The target is a protein from Nitrospirota annotated as a multidrug transporter, possibly a single domain of it. Its binding site combines a strand available for backbone pairing, a neighboring helix with exposed hydrophobic side chains, and the surrounding loops.

Target sequence: MPKNLVILIREDPTHTHRASEAMRIALGLSTGPNPIKIVLLENARQLISEEAYDLPDGEILEKYLPVIKNLEIPIIVPIGSGKTFSFDQEFSIQESTPSQIASLVSQADRVLTF

The starting design is a 77-residue minibinder that meets this site with two helices and a strand: GLVLTKKQREDIKSFVRDIAEPAKAGKGLTDKQHDELVNGHAEYLIAFIEKEAKSITVEYDKNGDDRAITFEFPPDN

A model of the two together, with the target as the first chain:
């Protein structure tokens, strides 16, 4: 039976490679029939901005981000994030309240937090 | 890095295996192809954790199966 997966990323991609590696891990896990959602919090939201390729890992992100867009992997961010970040709208973005995000994580079958 | 216990390594492998089983059925993979996918992803995740993480925390569901893995990382600077 398929499992609902959540990959939650809060690390700052301007200061660490770990946030970009989390996106790679999320993409790898998406290869099956399991529904996967990516939750971006805090400065990890830069990963889907129009300037994402200007991040330190920009060249590596050029490998992963187009695939995440094409697969239409749902990306969840806190409500109001679009006023703080200029998101690339080719991503499948949903803004959610803190309560909705907590419910999403609570209801997931498996969660990885970065 | 972090030195994982035997239990922590088995929990990570079990976590990856549980996720990958539906993928085998849904993708029409041979047993060999599926095993290579699962092993490759599990070893990558283990290597990443051992290299980068300060600690891990595993949450279990009501059946005793691992439900969530949280990685704590040292500060960047």
């Amino acid at each position: 039976m398929p499992k609902n997966l959540v990959i939650l990323i809060r690390e700052d991609p301007t200061h660490t490679h770990r946030a970009s590696e989390a996106m790679r891990i999320a993409l790898g896990l998406s290869t099956g029939p399991n529904p996967i959602k990516i939750v971006l919090l805090e400065n990890a939201r830069q990963l889907i901005s129009e300037e994402a390729y200007d991040l330190p890992d920009g060249e590596i992100l050029e490998k992963y981000l187009p695939v995440i867009k094409n697969l239409e992997i749902p990306i969840i961010v806190p409500i109001g994030s679009g006023k703080t970040f200029s998101f690339d709208q080719e991503f499948s973005i949903q803004e959610s309240t803190p309560s909705q995000i907590a419910s999403l994580v609570s209801q997931a079958d498996r969660v990885l937090t970065f | 890095g972090l030195v994982l216990t035997k239990k922590q390594r088995e929990d990570i492998k079990s976590f990856v295996r549980d996720i990958a089983e539906p993928a085998k059925a849904g993708k029409g993979l041979t047993d060999k192809q599926h095993d290579e996918l699962v092993n490759g992803h599990a070893e990558y995740l283990i290597a990443f954790i051992e290299k980068e993480a300060k600690s891990i925390t595993v949450e279990y569901d009501k059946n005793g199966d691992d439900r969530a893995i949280t990685f704590e990382f040292p500060p960047d600077n």

All structures and outcomes here come from computed predictions of the interface, not from measurements. Each mutant is built on the best design so far, called the baseline, and compared with it.

The H41I/E52Q mutant is expected to bind about as well as the starting design. On the binder's second helix, I41 trades the histidine's packing on target I25 and G28 for L29. Q52 still lies against target R18, with a hydrogen bond replacing the salt bridge. Neither mutation is kept.

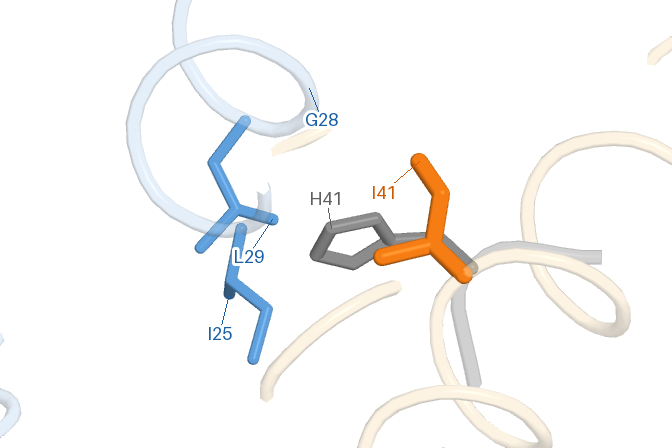
H41I beside target I25, G28 and L29, with the old side chain gray, the new one orange and target residues blue. In every panel, a dashed line is a polar contact in that particular model; the description keeps to bonds found in a majority of the models.

F71I is predicted to improve binding greatly. This strand position keeps its backbone hydrogen bond to target T113 and its packing on F114, but leaves L112. Meanwhile, binder F15 gains target L5 and V111, and binder H41 bonds to the backbone of target G28. The smaller, β-branched side chain suits a strand and may let the helices settle against the target. This mutant becomes the baseline.

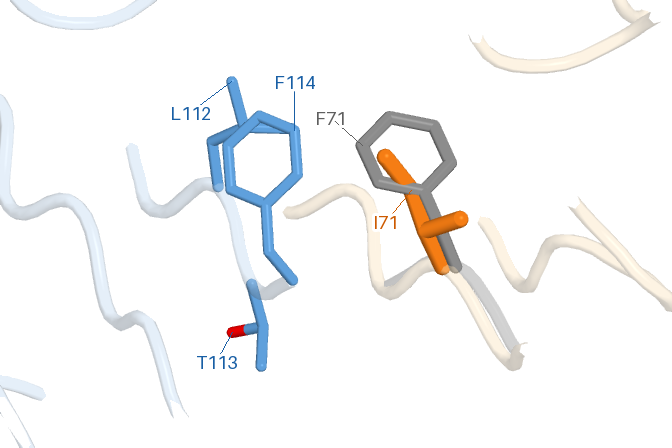
F71I with target L112, T113 and F114.

Carrying R67G and F73D, the binder is predicted to bind far worse. In the baseline, strand residue R67 hydrogen-bonds to the backbone of target V105, S106, A108 and V111, while loop residue F73 rests on target E11, R18 and F114. The mutant cannot be placed reliably, so its contacts are unknown. Glycine may loosen the strand, and aspartate may be repelled by target E11. Both are discarded.

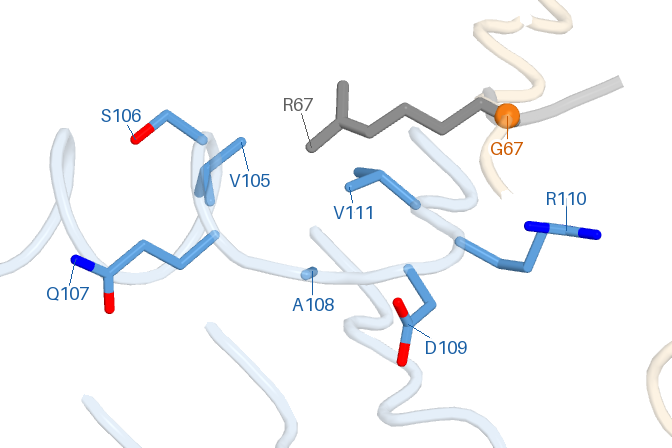
R67G with the target segment from V105 to V111.

F15M with F73E is expected to leave a much weaker binder. F15, on the first helix, normally touches target L5, R110, V111 and L112, so this pair removes two well-packed rings. Again no dependable bound structure emerges, and the loss cannot be assigned to either mutation. The baseline stands.

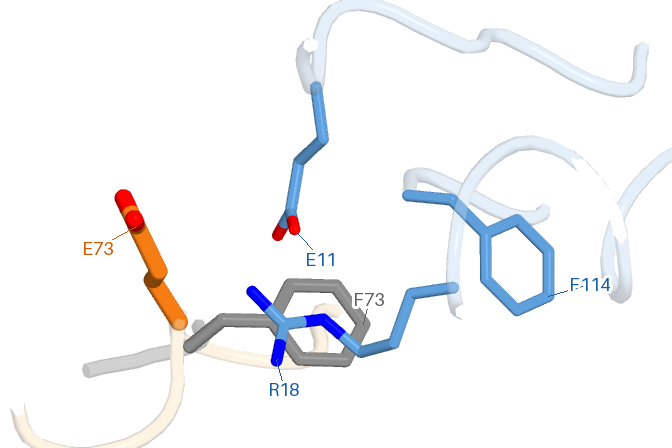
F73E with target E11, R18 and F114.

For G26Y with D66V, the prediction is better binding. Where glycine has no lasting contact, Y26 lays its ring against target loop residues G32 and P33. Binder loop position 66 keeps its backbone hydrogen bond to target R110, while binder F15 loses target L5. The added ring is a plausible cause, though neither mutation is tested alone. Both enter the baseline.

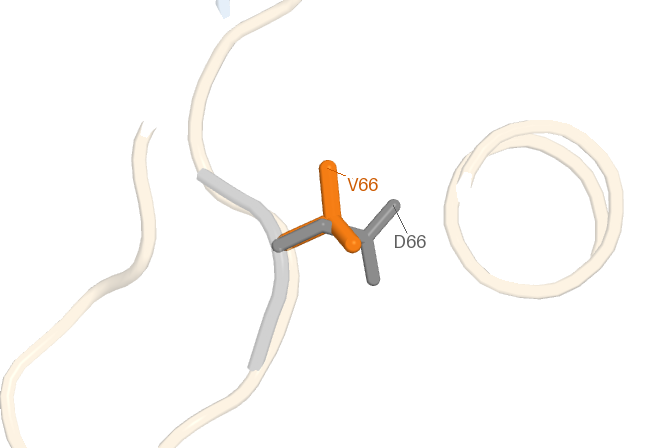
D66V, with no target residue near enough to be drawn.

The D76P mutant is expected to bind about as tightly as the baseline. In the binder's terminal loop, D76 forms a salt bridge with target R18 but also sits near the acidic E11 and D12. Proline retains only the contact with target H15, so the lost attraction and relieved repulsion may cancel. D76 stays.

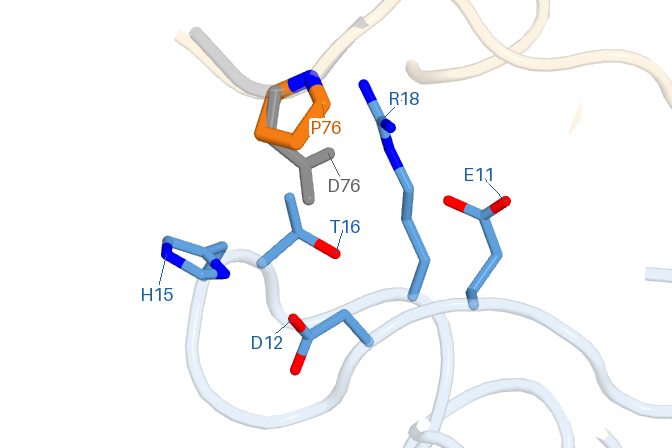
D76P among target E11, D12, H15 and R18.

A20L is predicted to strengthen binding. Alanine at this first-helix position makes no steady contact, whereas leucine reaches target L29. Binder V16 also gains L29, and binder A23 meets target T31. Fuller burial of an exposed leucine is a likely explanation, and A20L joins the baseline.

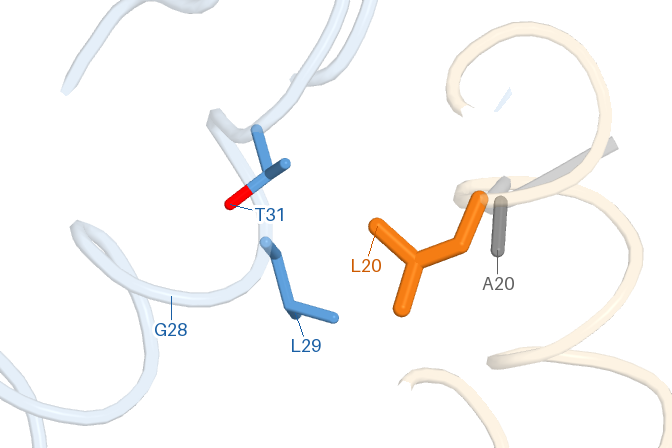
A20L with target G28, L29 and T31.

With V66D and I71H, the binder is predicted to bind far worse. Both positions keep their backbone hydrogen bonds, and H71 even adds packing on target L112 and a bond to the T113 backbone, although binder E72 loses its salt bridge with target R10. The contacts alone hardly explain so large a drop. Position 71 may accommodate rings poorly, especially polar ones, but V66D could contribute. Neither is kept.

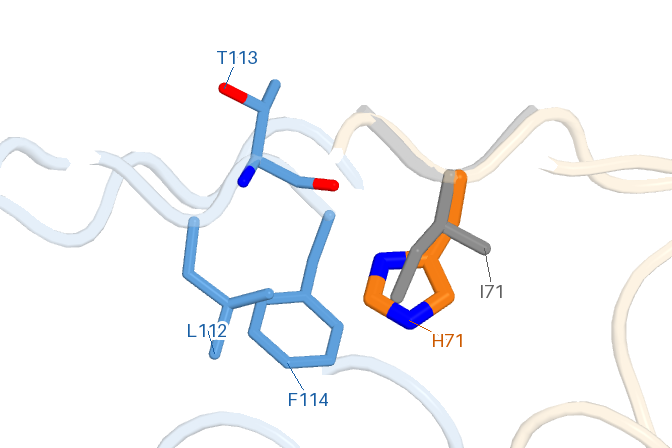
I71H with target L112, T113 and F114.

I19Q is expected to leave an equally good binder. On the first helix, glutamine preserves the packing on target L5 and L29 and adds hydrogen bonds to R110 and the backbones of L29 and N34. However, binder D18 and V66 lose their bonds to target R110, perhaps offsetting the gain. I19 stays.

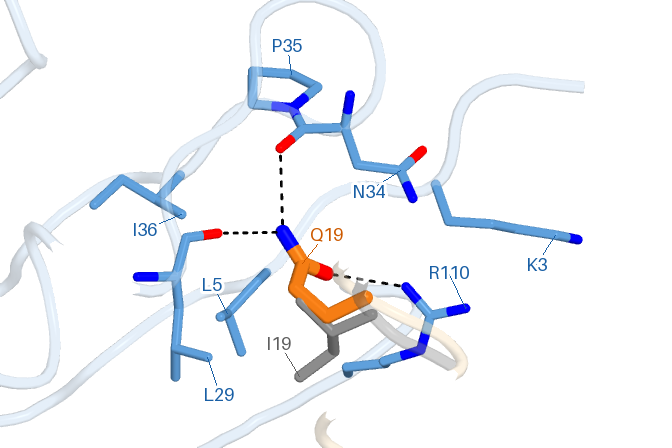
I19Q with target L5, L29, N34 and R110.

For T70I with D76P, the computed result is no real change. Either side chain at strand position 70 rests on target T113. P76 touches target H15 and again gives up both favorable and unfavorable charge interactions. The baseline is unchanged.

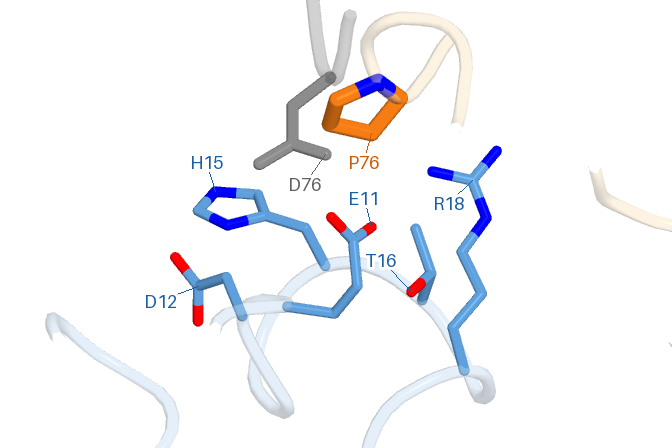
D76P with target E11, D12, H15, T16 and R18.

The F48Q/F73K mutant is expected to bind much less tightly. F48, on the second helix, spans target R18, E21, I25 and F114, but glutamine reaches only E21. K73 likewise keeps only target E11, and binder V16, L45 and E52 lose packing too. Removing both rings probably uncovers the patch around target R18 and F114. The pair is discarded.

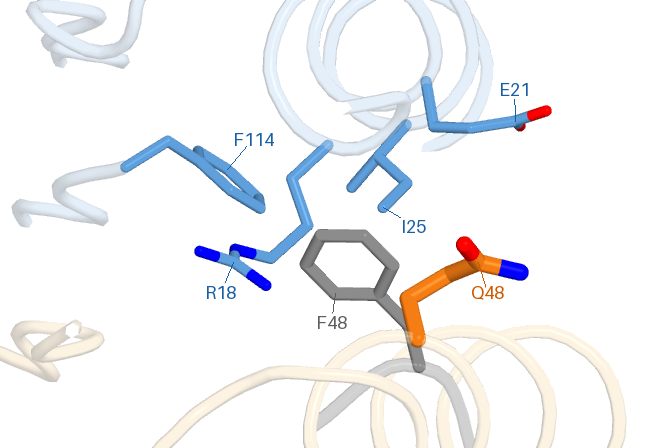
F48Q with target R18, E21, I25 and F114.

Y44S with F48I makes little difference to predicted binding. On the second helix, Y44 hydrogen-bonds to target E21 and R24 and lies against R24 and I25, which serine only grazes. I48 loses target E21 and I25 but still covers R18 and F114, suggesting that these are the more important contacts. Neither mutation is adopted.

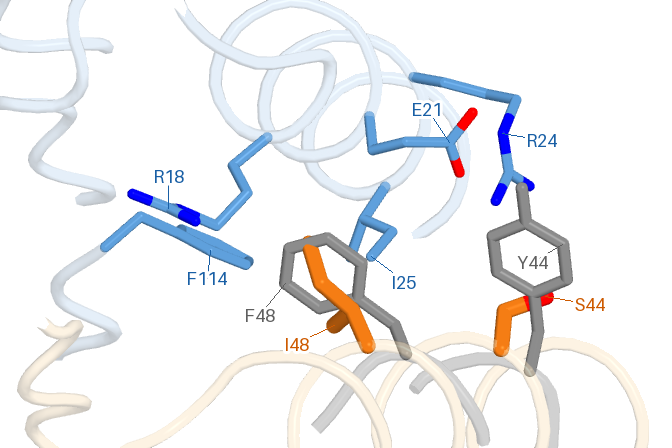
F48I and Y44S with target R18, E21, R24, I25 and F114.

Carrying D76S, the binder is predicted to bind like the baseline. Serine merely brushes target H15, T16 and R18. Like proline, it removes a salt bridge and a nearby repulsion together, so the aspartate seems to offer little net benefit. The baseline stands.

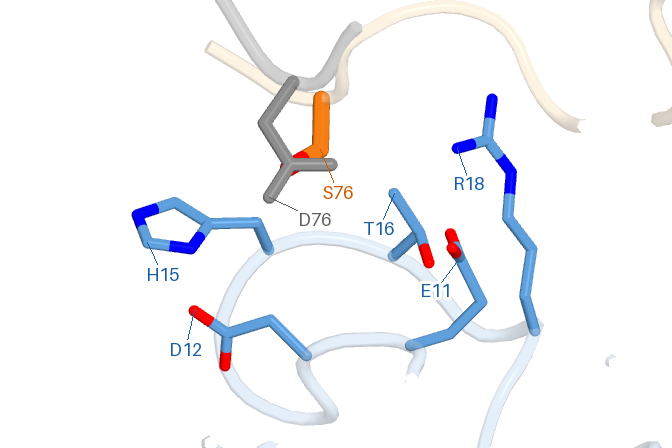
D76S with target H15, T16 and R18.

A23N with I69F is expected to leave a weaker binder. On the first helix, N23 replaces packing on target T31 with hydrogen bonds, while binder V16 and K27 lose their contacts. F69 maintains strand pairing with target V111 and T113 but no longer packs against L112. The lost packing may outweigh the new bonds, though the two mutations cannot be separated. Both are dropped.

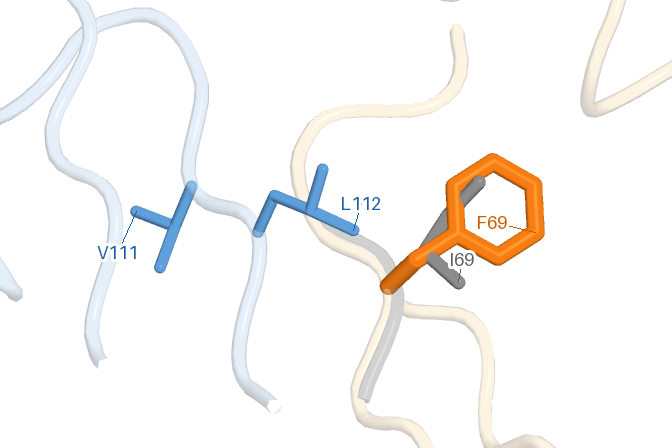
I69F with target V111 and L112.

For A68M, the prediction is essentially unchanged binding. This strand residue already touches target V111, and methionine extends to V105. Binder I71 and P74 gain packing as well, but binder E72 loses its salt bridge with target R10, which may balance the gains. A68 stays.

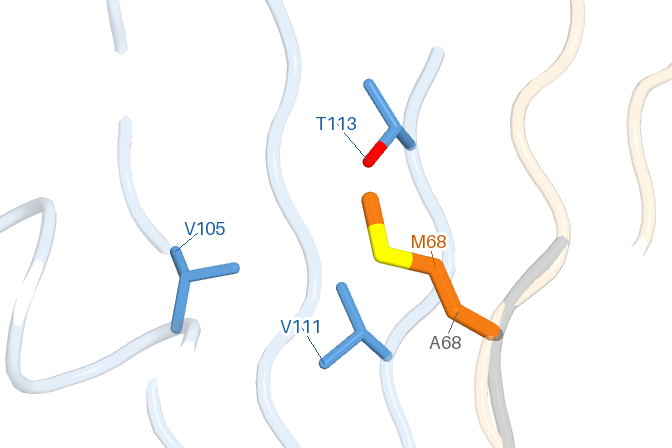
A68M with target V105, V111 and T113.

The E52Y mutant is expected to bind about as well as the baseline. Tyrosine lies against target R18 without the glutamate's salt bridge. Together with the earlier mutant containing E52Q, this suggests that the charge here is dispensable. The mutation is not kept.

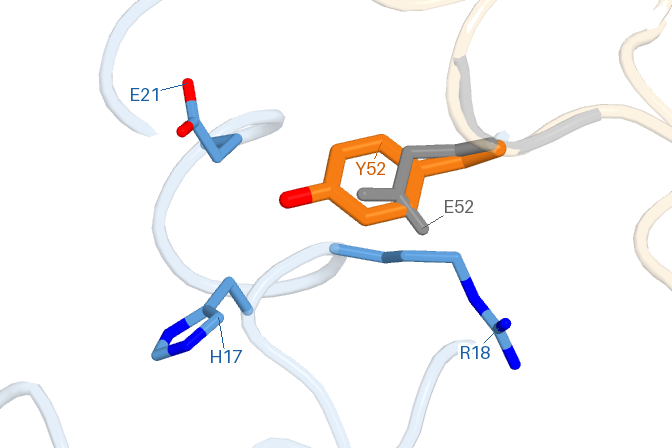
E52Y with target H17, R18 and E21.

The best design overall carries A20L, G26Y, D66V and F71I, and is predicted to bind far better than the start, with a confidently modelled interface.

Final sequence: GLVLTKKQREDIKSFVRDILEPAKAYKGLTDKQHDELVNGHAEYLIAFIEKEAKSITVEYDKNGDVRAITIEFPPDN

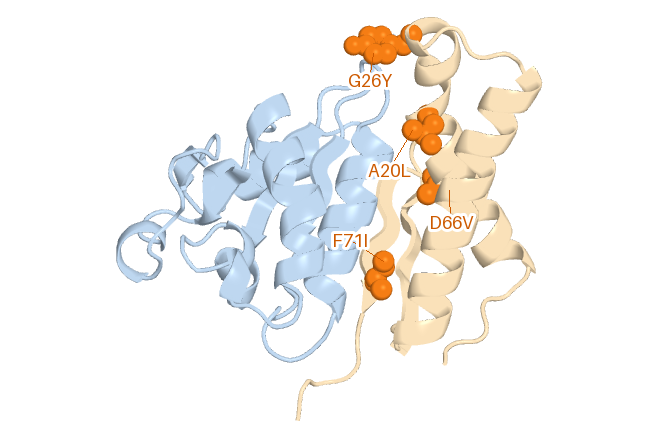
The final complex, with the target pale blue, the binder pale orange and the side chains that differ from the start as orange spheres.

The predictions favor a binder that pairs its strand with target V111 and T113 and covers the hydrophobic surface alongside. On that strand, isoleucine is clearly preferred to phenylalanine at position 71, and the best design retains I69 against target L112 and R67 against the target backbone. The first helix benefits from leucine at 20 over target L29, and probably from tyrosine at 26 over target G32 and P33, a gain seen only together with V66. Binder F15 near target L112, and hydrophobic side chains at 48 and 73 over target R18 and F114, also appear to carry the interface.

The predictions disfavor charged residues at binder position 73, as well as F15M, A23N, F48Q, V66D, R67G, I69F and I71H, although all of this evidence comes from double mutants. Binder positions 19, 41, 44, 52, 68, 70 and 76 tolerate the substitutions tried. On this target, well-fitted nonpolar packing is expected to do more for binding than extra side-chain hydrogen bonds or peripheral salt bridges.